Biochemist: The target is a TnsA endonuclease N-terminal domain-containing protein from Microbacterium sp. SCN 69-37, possibly just one domain of it: MARAVSIRAEVEWVIGGKHDRRDVLDAADVPFESVDVVRTPSSWKYKRNYEGYYWAATTGSHVWFESLYERAALMRLDRDRRVVGLAAQPMWIHWSGGLGKHAPDFFVRYRGGGAAIVDVKPVR

The starting binder is a nanobody, numbered sequentially rather than by an antibody scheme: QVQLQESGGGLVQAGGSLRLSCAASGSSVSKHNVTWYRQAPGKQREWVATMYARGYPTYASSVEGRFTLSRDNAKNTVYLQMNSLKPEDTAVYYCNLRPYYNSYWGQGTQVTVSS

The two are predicted to dock like this:
Amino acid sequence: MARAVSIRAEVEWVIGGKHDRRDVLDAADVPFESVDVVRTPSSWKYKRNYEGYYWAATTGSHVWFESLYERAALMRLDRDRRVVGLAAQPMWIHWSGGLGKHAPDFFVRYRGGGAAIVDVKPVR
Amino acid sequence: QVQLQESGGGLVQAGGSLRLSCAASGSSVSKHNVTWYRQAPGKQREWVATMYARGYPTYASSVEGRFTLSRDNAKNTVYLQMNSLKPEDTAVYYCNLRPYYNSYWGQGTQVTVSS
């Protein structure tokens, strides 16, 4: 019998200008808080009015945001003393079966090694 | 301009020790996350360890317990003390720092561990 079709996820990231891509299960030791931003806006397209760089005291680096909601989320994360790493758009997540790809808004690294992917949505 | 220089690599027998240095200019190591990577010939660059700006170190599972990060702010340098070296630690070691929009890399220092 044919195996049931399953949805697989791969992650793609950039370190030092070099792209790498693996099954998500093989990416546990990737430091997504320290990789390059994967999404580069076209220089000929019109930019959104509320994008910019937030300077994060946590890392001493700028973190890109694309909305005021994202900036507010960054401010809350930067004040959280448990956060040690904070990166914008750190990877592409690719799903099989034609589901496309997604770059999360942020990756967060916590003291003790815990991590989260954050997607900021304007909700009530 | 931010510049990084790795040093301290060399040839060492298995079980031996080396201390690598990542010296920075144009930016402070105490205010940024500093990350060590390594790359063996024909392999992808692999994460080794991170010194977070808040002074908290983390290590890849393959080196935890053998490698230790430290930071000397007066010399603007992060150190990677490598003990109990194994042949599989043979690689070019790079440090990385991201003070602004871009990451900065040194040219690397070769570590060779003979059996």

Where does it sit?

Structural biologist: The structures and binding effects are all computed, not measured, and may be mistaken. CDR1 lies against target Thr59 and Gly60, CDR2 reaches target Glu33, Thr58 and the stretch around Val84, and CDR3 meets target Tyr53 and His62. Framework aromatics cover target Ile15 and Pro31.

Biochemist: The first trial changes binder arginine 54 to asparagine in CDR2. The arginine hydrogen-bonds to target Thr58 and the backbone of Asp78, Asp80, Arg81 and Val83. Which binds more strongly, variant or start?

Structural biologist: The start is predicted to bind far more strongly and remains the running best. The variant has no reliable placement. Asparagine is probably too short to reach those hydrogen-bond partners.

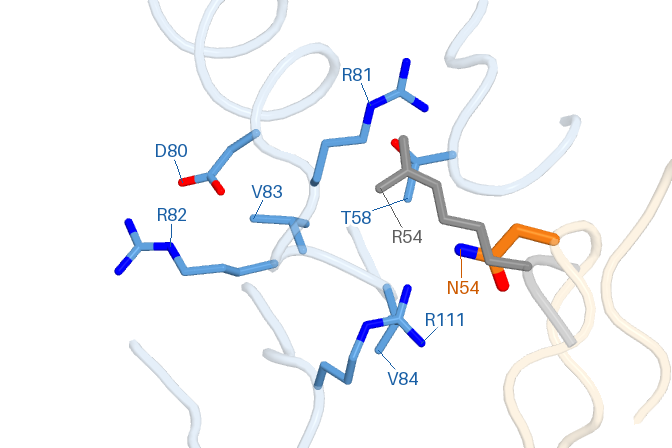
Arginine 54 (gray) to asparagine (orange), with target residues including Thr58, Asp80 and Val83 in blue. Each close-up shows one of several predicted models, with close polar atoms joined by dashes; only those that persist from model to model count as bonds in the text.

Biochemist: In CDR2, Tyr52 hydrogen-bonds to target Glu33 and rests on Val84, while binder Tyr56 meets target Arg111 and Gly112. Is the target held less tightly after tyrosine 52 to proline and tyrosine 56 to isoleucine?

Structural biologist: Yes, far less tightly in the prediction, with no dependable pose. Both rings are lost and proline may distort the loop, but the effects can't be separated.

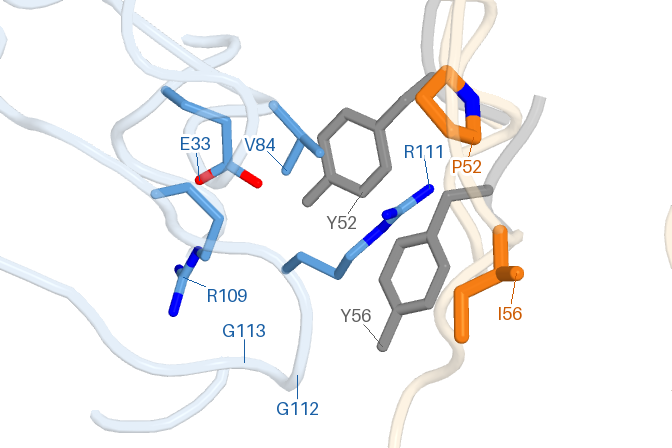
Tyrosine 52 to proline and tyrosine 56 to isoleucine, laid onto the earlier pose near target Glu33, Val84 and Arg111.

Biochemist: In CDR3, take arginine 98 to proline, tyrosine 100 to glycine and tyrosine 101 to phenylalanine. The old residues contact the target's Val35 backbone, His62 and Tyr53, respectively. Would you expect a destabilised complex?

Structural biologist: No, it is likely stabilised, and this becomes the running best. Pro98 and Gly100 only graze the target, while Phe101 stays against target Tyr53. Binder Pro99 now rests on target Ser34 and Val35, and binder Asn33 gains a backbone hydrogen bond with target Thr59. The loop may seat better, though no single mutation can be credited.

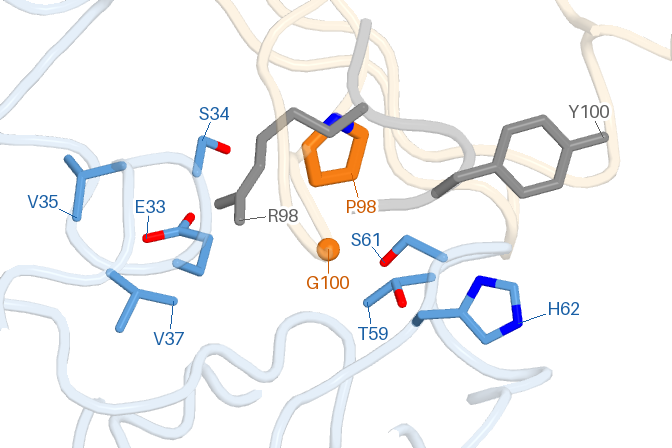
Arginine 98 to proline and tyrosine 100 to glycine, near target Ser34, Val35 and His62.

Biochemist: Next come asparagine 33 to aspartate, arginine 54 to proline and glycine 100 to alanine. Asn33, in CDR1, bonds to the target backbone at Thr59 and Val84, Arg54 holds the target's Asp80 loop, and Gly100 brushes target His62. Should this variant bind worse?

Structural biologist: Yes, it is expected to be far worse, and its position is uncertain. Proline cannot donate arginine's hydrogen bonds, and aspartate may sit poorly beside backbone oxygens.

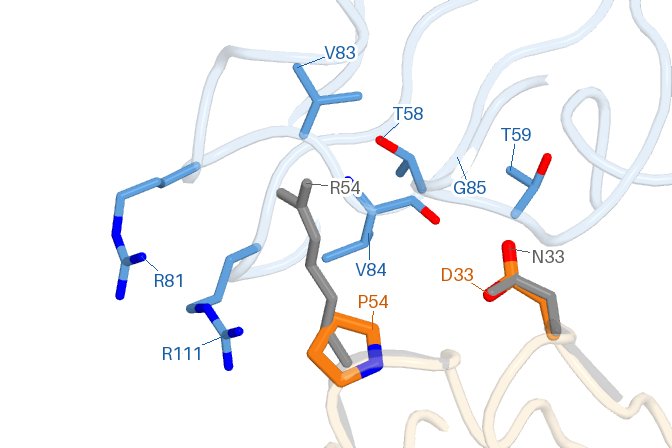
Arginine 54 to proline and asparagine 33 to aspartate, laid onto the earlier pose near target Thr58, Thr59 and Val84.

Biochemist: Binder Phe101 leans on target Tyr53. Does phenylalanine 101 to serine weaken the interaction?

Structural biologist: No, the predicted interaction is essentially unaffected. Serine makes no lasting contact, suggesting that the ring contributes little here. The running best keeps phenylalanine.

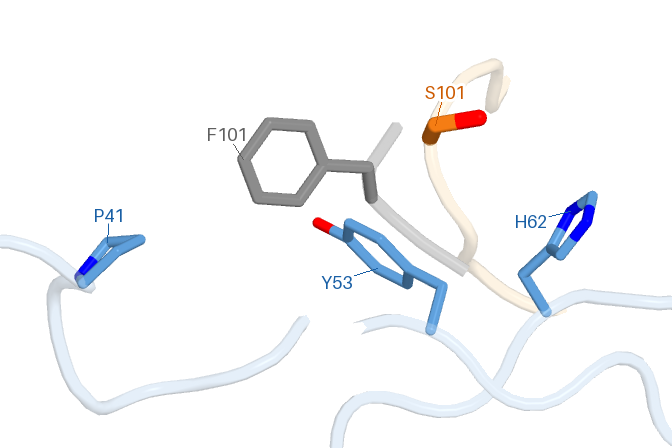
Phenylalanine 101 to serine, near target Pro41, Tyr53 and His62.

Biochemist: Consider asparagine 33 to tyrosine, tyrosine 52 to phenylalanine and glycine 100 to lysine, at positions facing target Thr59, Glu33 and His62, respectively. Is binding unchanged?

Structural biologist: No, predicted binding drops sharply, and no clear pose emerges. Tyrosine may be too bulky where Asn33 fits against the target backbone, but the other mutations could contribute.

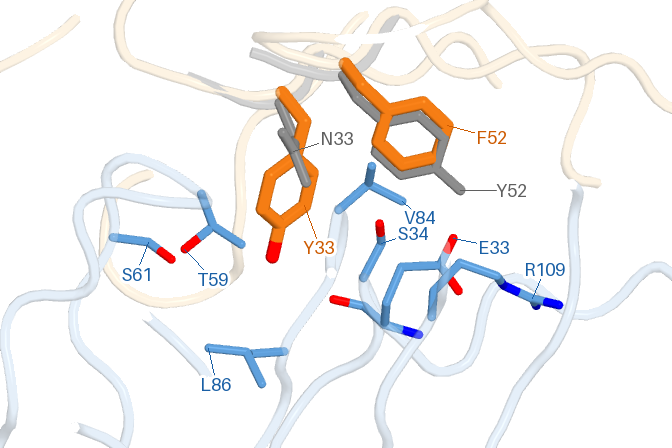
Asparagine 33 to tyrosine and tyrosine 52 to phenylalanine, laid onto the earlier pose near target Glu33, Thr59 and Val84.

Biochemist: How does asparagine 33 to aspartate with phenylalanine 101 to aspartate rank against the running best? The asparagine bonds to target Thr59 and Val84, and the ring touches target Tyr53.

Structural biologist: The running best is predicted to be far stronger, and the variant can't be placed reliably. Since serine is tolerated at 101, suspicion falls on losing the amide at 33, although a charge at 101 might also hurt.

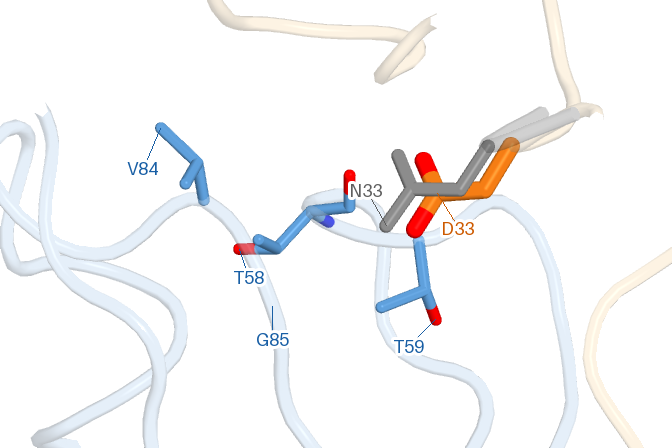
Asparagine 33 to aspartate, near target Thr59, Val84 and Gly85.

Biochemist: Now arginine 54 to tyrosine, tyrosine 56 to phenylalanine and phenylalanine 101 to isoleucine. On the target, the first grips Thr58 and the Asp80 loop, the second Arg111 and Gly112, and the third Tyr53. Will binding be looser?

Structural biologist: Yes, much looser as modelled. Tyr54 only skims the site, and Phe56 keeps target Arg111 but loses the bond to Gly112. Ile101 lies against target Tyr53 and His62. The lost CDR2 hydrogen bonds are a plausible cause.

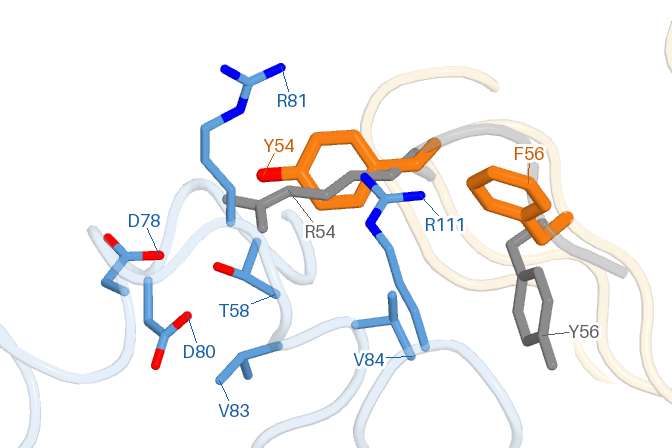
Arginine 54 to tyrosine and tyrosine 56 to phenylalanine, near target Thr58, Val83 and Arg111.

Biochemist: Binder Thr35, in CDR1, hydrogen-bonds to target Ser34. Would threonine 35 to valine destabilise the complex?

Structural biologist: No, the complex is likely more stable, and valine is carried forward. It makes only glancing contact with target Ser34, but binder Pro98 now settles against that serine. Swapping a hydroxyl for a methyl may favor this packing enough to repay the lost bond.

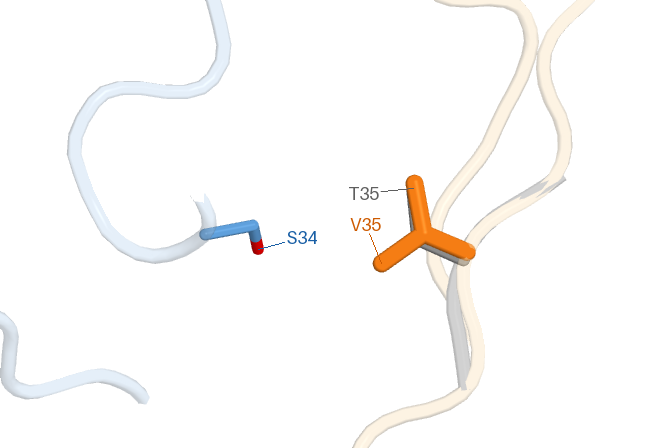
Threonine 35 to valine, beside target Ser34.

Biochemist: With Pro98 now against target Ser34, should proline 98 to glycine bind worse than the running best?

Structural biologist: No, it is expected to bind about the same, so proline stays. Glycine hardly reaches Ser34, and binder Asn33 loses its backbone bond with target Thr59. Binder Pro99 gains contact with target Glu33, which may compensate.

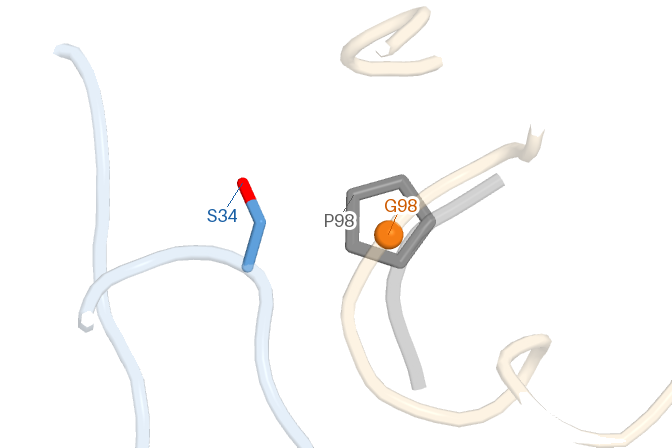
Proline 98 to glycine, beside target Ser34.

Biochemist: At that same contact with target Ser34, does proline 98 to leucine weaken the interaction?

Structural biologist: Yes, the computed interaction is weaker. Leucine leaves Ser34 and only brushes target Gly60 and Ser61. Given glycine's result, this spot probably suits a compact residue.

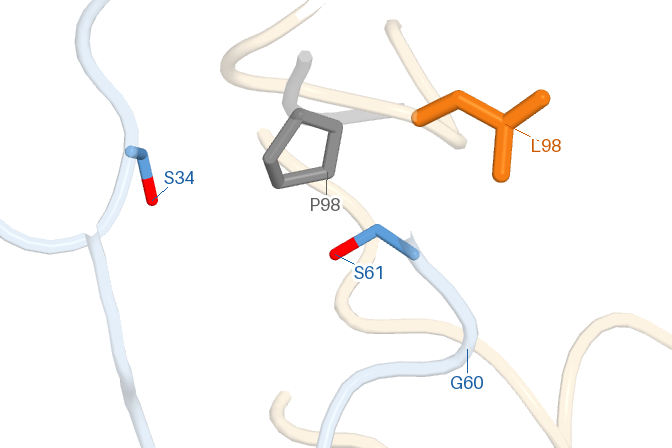
Proline 98 to leucine, near target Ser34, Gly60 and Ser61.

Biochemist: Tyr52 hydrogen-bonds to target Glu33, and Arg54 to target Thr58 and the Asp80 loop. Do tyrosine 52 to phenylalanine and arginine 54 to glutamine leave binding unchanged?

Structural biologist: Yes, predicted binding is about unchanged, and the running best stands. Phe52 lies against target Glu33, Val84 and Arg109, while Gln54 bonds to the target's Thr58 backbone and touches Val84. In this pairing, the hydroxyl and the charge seem dispensable. Glutamine's extra length may let it reach where asparagine cannot.

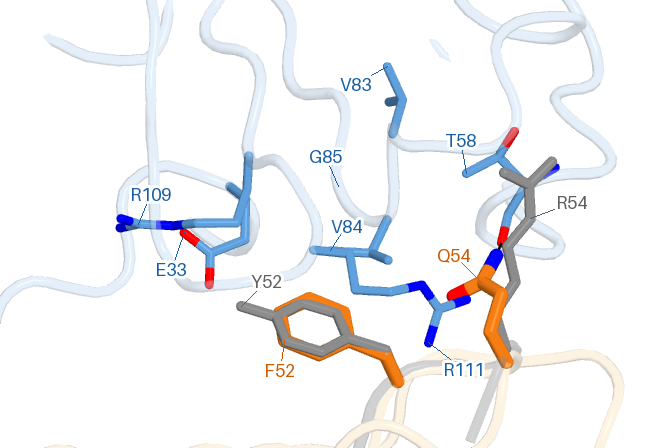
Arginine 54 to glutamine and tyrosine 52 to phenylalanine, near target Glu33, Thr58 and Val84.

Biochemist: In CDR1, take lysine 31 to serine, histidine 32 to tyrosine and asparagine 33 to serine. The first two bond to the target backbone at Gly60, the third at Thr59 and Val84. Which is stronger, variant or running best?

Structural biologist: The running best, by a wide predicted margin. Those hydrogen bonds disappear, though Tyr32 still rests on target Gly60. CDR2 also loses a bond to target Arg81 and packing against Gly112, so CDR1 may help position its neighbor.

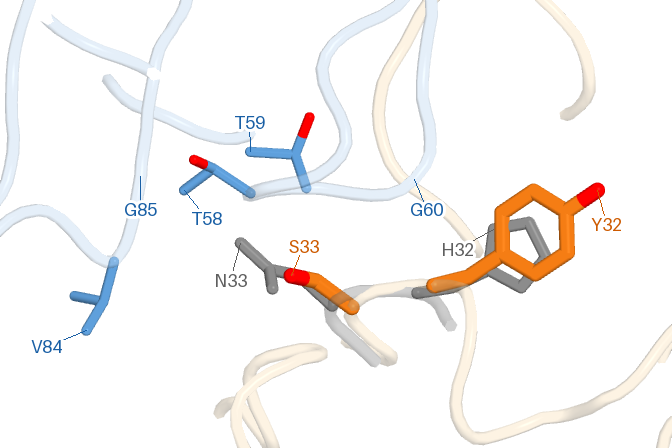
Asparagine 33 to serine and histidine 32 to tyrosine, near target Thr59, Gly60 and Val84.

Biochemist: Next are asparagine 33 to aspartate, valine 35 to threonine and proline 98 to arginine. Asn33 holds target Thr59 and Val84, and the other two adjoin target Ser34. Is the target bound less tightly?

Structural biologist: Yes, far less tightly by prediction. Arg98 bonds to the target backbone at Ser34 and Val35, but Asp33 and Thr35 make only faint contacts. Aspartate's side chain cannot donate a hydrogen bond as asparagine's does, which may matter alongside undoing two earlier mutations.

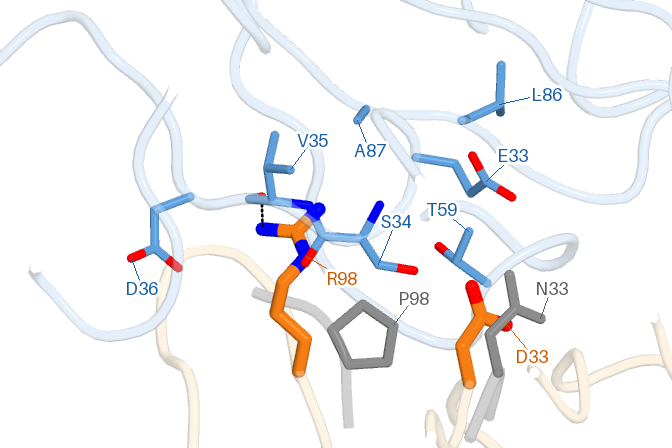
Proline 98 to arginine and asparagine 33 to aspartate, near target Ser34, Val35 and Thr59.

Biochemist: Binder Lys31 pairs backbones with target Gly60, and binder Pro99 lies along target Ser34, Val35 and Asp36. Would lysine 31 to tyrosine with proline 99 to tryptophan destabilise the complex?

Structural biologist: No, it is likely stabilised, and both mutations join the running best. Tyr31 keeps the backbone bond. Trp99 lies against target Trp55 and His62 and pairs backbones with His62. Binder Gln44 picks up target Asp20, while binder Tyr56 loses packing against target Gly112. Tryptophan offers a broad ring and a backbone NH that proline lacks, a plausible explanation, though it isn't tested alone.

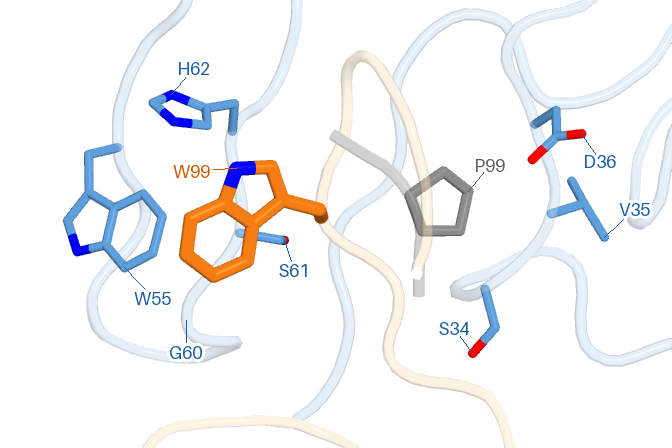
Proline 99 to tryptophan, near target Ser34, Trp55 and His62.

Biochemist: What about asparagine 33 to threonine, tyrosine 52 to arginine and phenylalanine 101 to leucine? On the target, the first touches Thr59 and Val84, the second Glu33 and Val84, and the third Tyr53 and His62. Should this bind worse?

Structural biologist: Yes, it is expected to bind far worse, with no trustworthy pose. Disturbing both residues beside target Val84 may be responsible, but there are no contacts to confirm that.

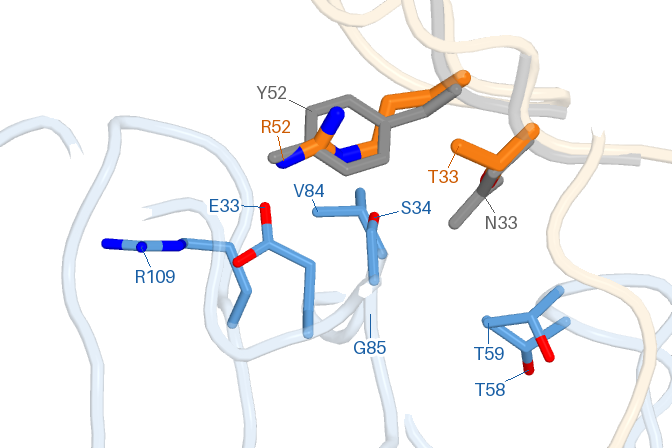
Tyrosine 52 to arginine and asparagine 33 to threonine, laid onto the earlier pose near target Glu33, Thr59 and Val84.

Biochemist: Arg54 currently bonds to target Thr58 and the backbone of Asp80, Arg81 and Val83. Does arginine 54 to lysine weaken the interaction?

Structural biologist: No, the modelled interaction is essentially unaffected, and arginine stays. Lysine rests on target Thr58 and still bonds to the Asp80 and Val83 backbone, consistent with a need for a long hydrogen-bond donor. Binder Arg45 comes near the like-charged target Lys18, without an evident net cost.

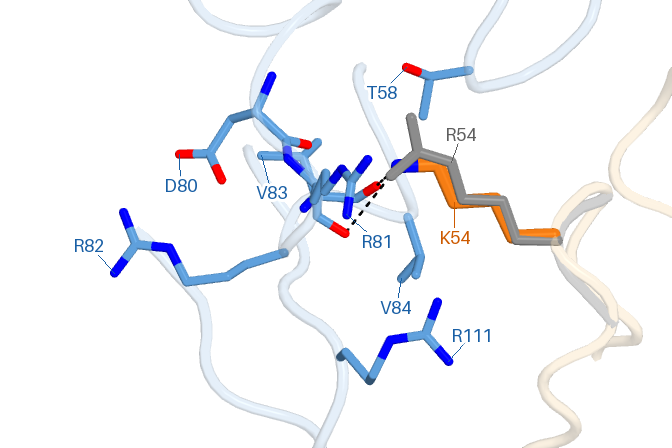
Arginine 54 to lysine, near target Thr58, Asp80 and Val83.

Biochemist: From those same contacts, change arginine 54 to isoleucine, and add serine 103 to methionine, where CDR3 grazes target Asp36. Does binding stay the same?

Structural biologist: No, computed binding falls steeply. Ile54 touches target Val84 without hydrogen bonds, and Met103 meets target Ser34, which binder Pro98 leaves. Binder Asn33 loses target Thr59. New contacts from binder Gly100 to target His62 and binder Tyr52 to target Arg109 apparently can't offset those losses.

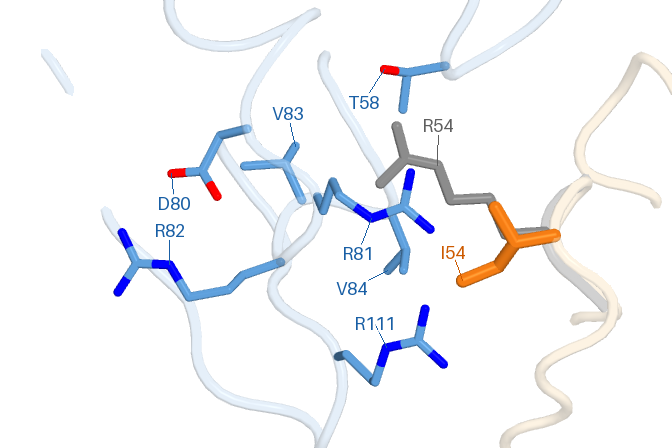
Arginine 54 to isoleucine, near target Thr58, Asp80 and Val84.

Biochemist: Tyr52 sits on target Glu33 and Val84, and Gly100 lightly touches target Val37, Tyr53, Ser61 and His62. How does tyrosine 52 to arginine with glycine 100 to tyrosine rank against the running best?

Structural biologist: The running best is predicted to bind far more strongly, and the variant finds no settled pose. Arginine may be a poor substitute for the ring despite the nearby glutamate, or tyrosine may crowd position 100.

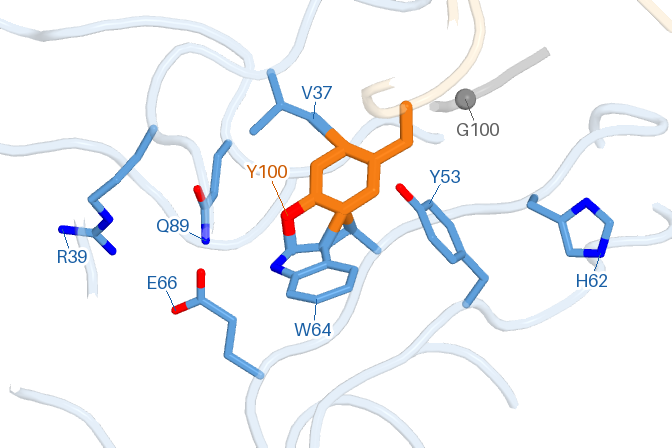
Glycine 100 to tyrosine, near target Val37, Tyr53 and His62.

Biochemist: Which design comes out best overall?

Structural biologist: The one carrying Tyr31, Val35, Pro98, Trp99, Gly100 and Phe101. It is predicted to bind far better than the start, with a confidently modelled interface: QVQLQESGGGLVQAGGSLRLSCAASGSSVSYHNVVWYRQAPGKQREWVATMYARGYPTYASSVEGRFTLSRDNAKNTVYLQMNSLKPEDTAVYYCNLPWGFNSYWGQGTQVTVSS

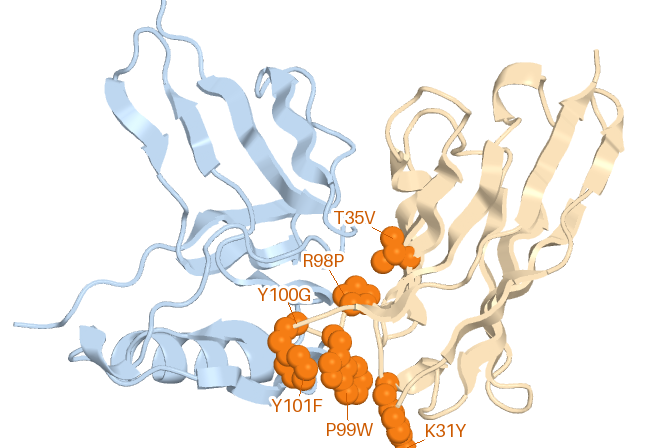
The final complex, with the target pale blue, the binder pale orange and side chains that differ from the start as orange spheres.

Biochemist: So what does this target want from a binder?

Structural biologist: The predictions favor hydrogen bonds to its exposed backbone, surrounded by aromatic packing. Binder residues 31 to 33 engage target Thr59, Gly60 and Val84, and Asn33 looks worth keeping: every variant replacing it fares far worse, though always with other mutations. Position 54 favors a long, flexible donor, meaning arginine, lysine or, alongside Phe52, glutamine. Position 52 appears to want an aromatic ring. Binder Tyr56 covers target Arg111, while the unvaried framework residues Tyr37, Trp47 and Trp105 cover the patch around target Ile15 and Pro31.

Near target Ser34, the predictions favor valine at binder position 35 and proline or glycine at 98. The best design also sets Trp99 against target Trp55 and His62, with glycine at 100, while the ring at 101 seems optional where tested alone. They disfavor asparagine at 54 and leucine at 98. Less certainly, since the evidence comes from combined mutations, they also disfavor proline or hydrophobic residues at 54, proline or arginine at 52, and putting bulk back at 100.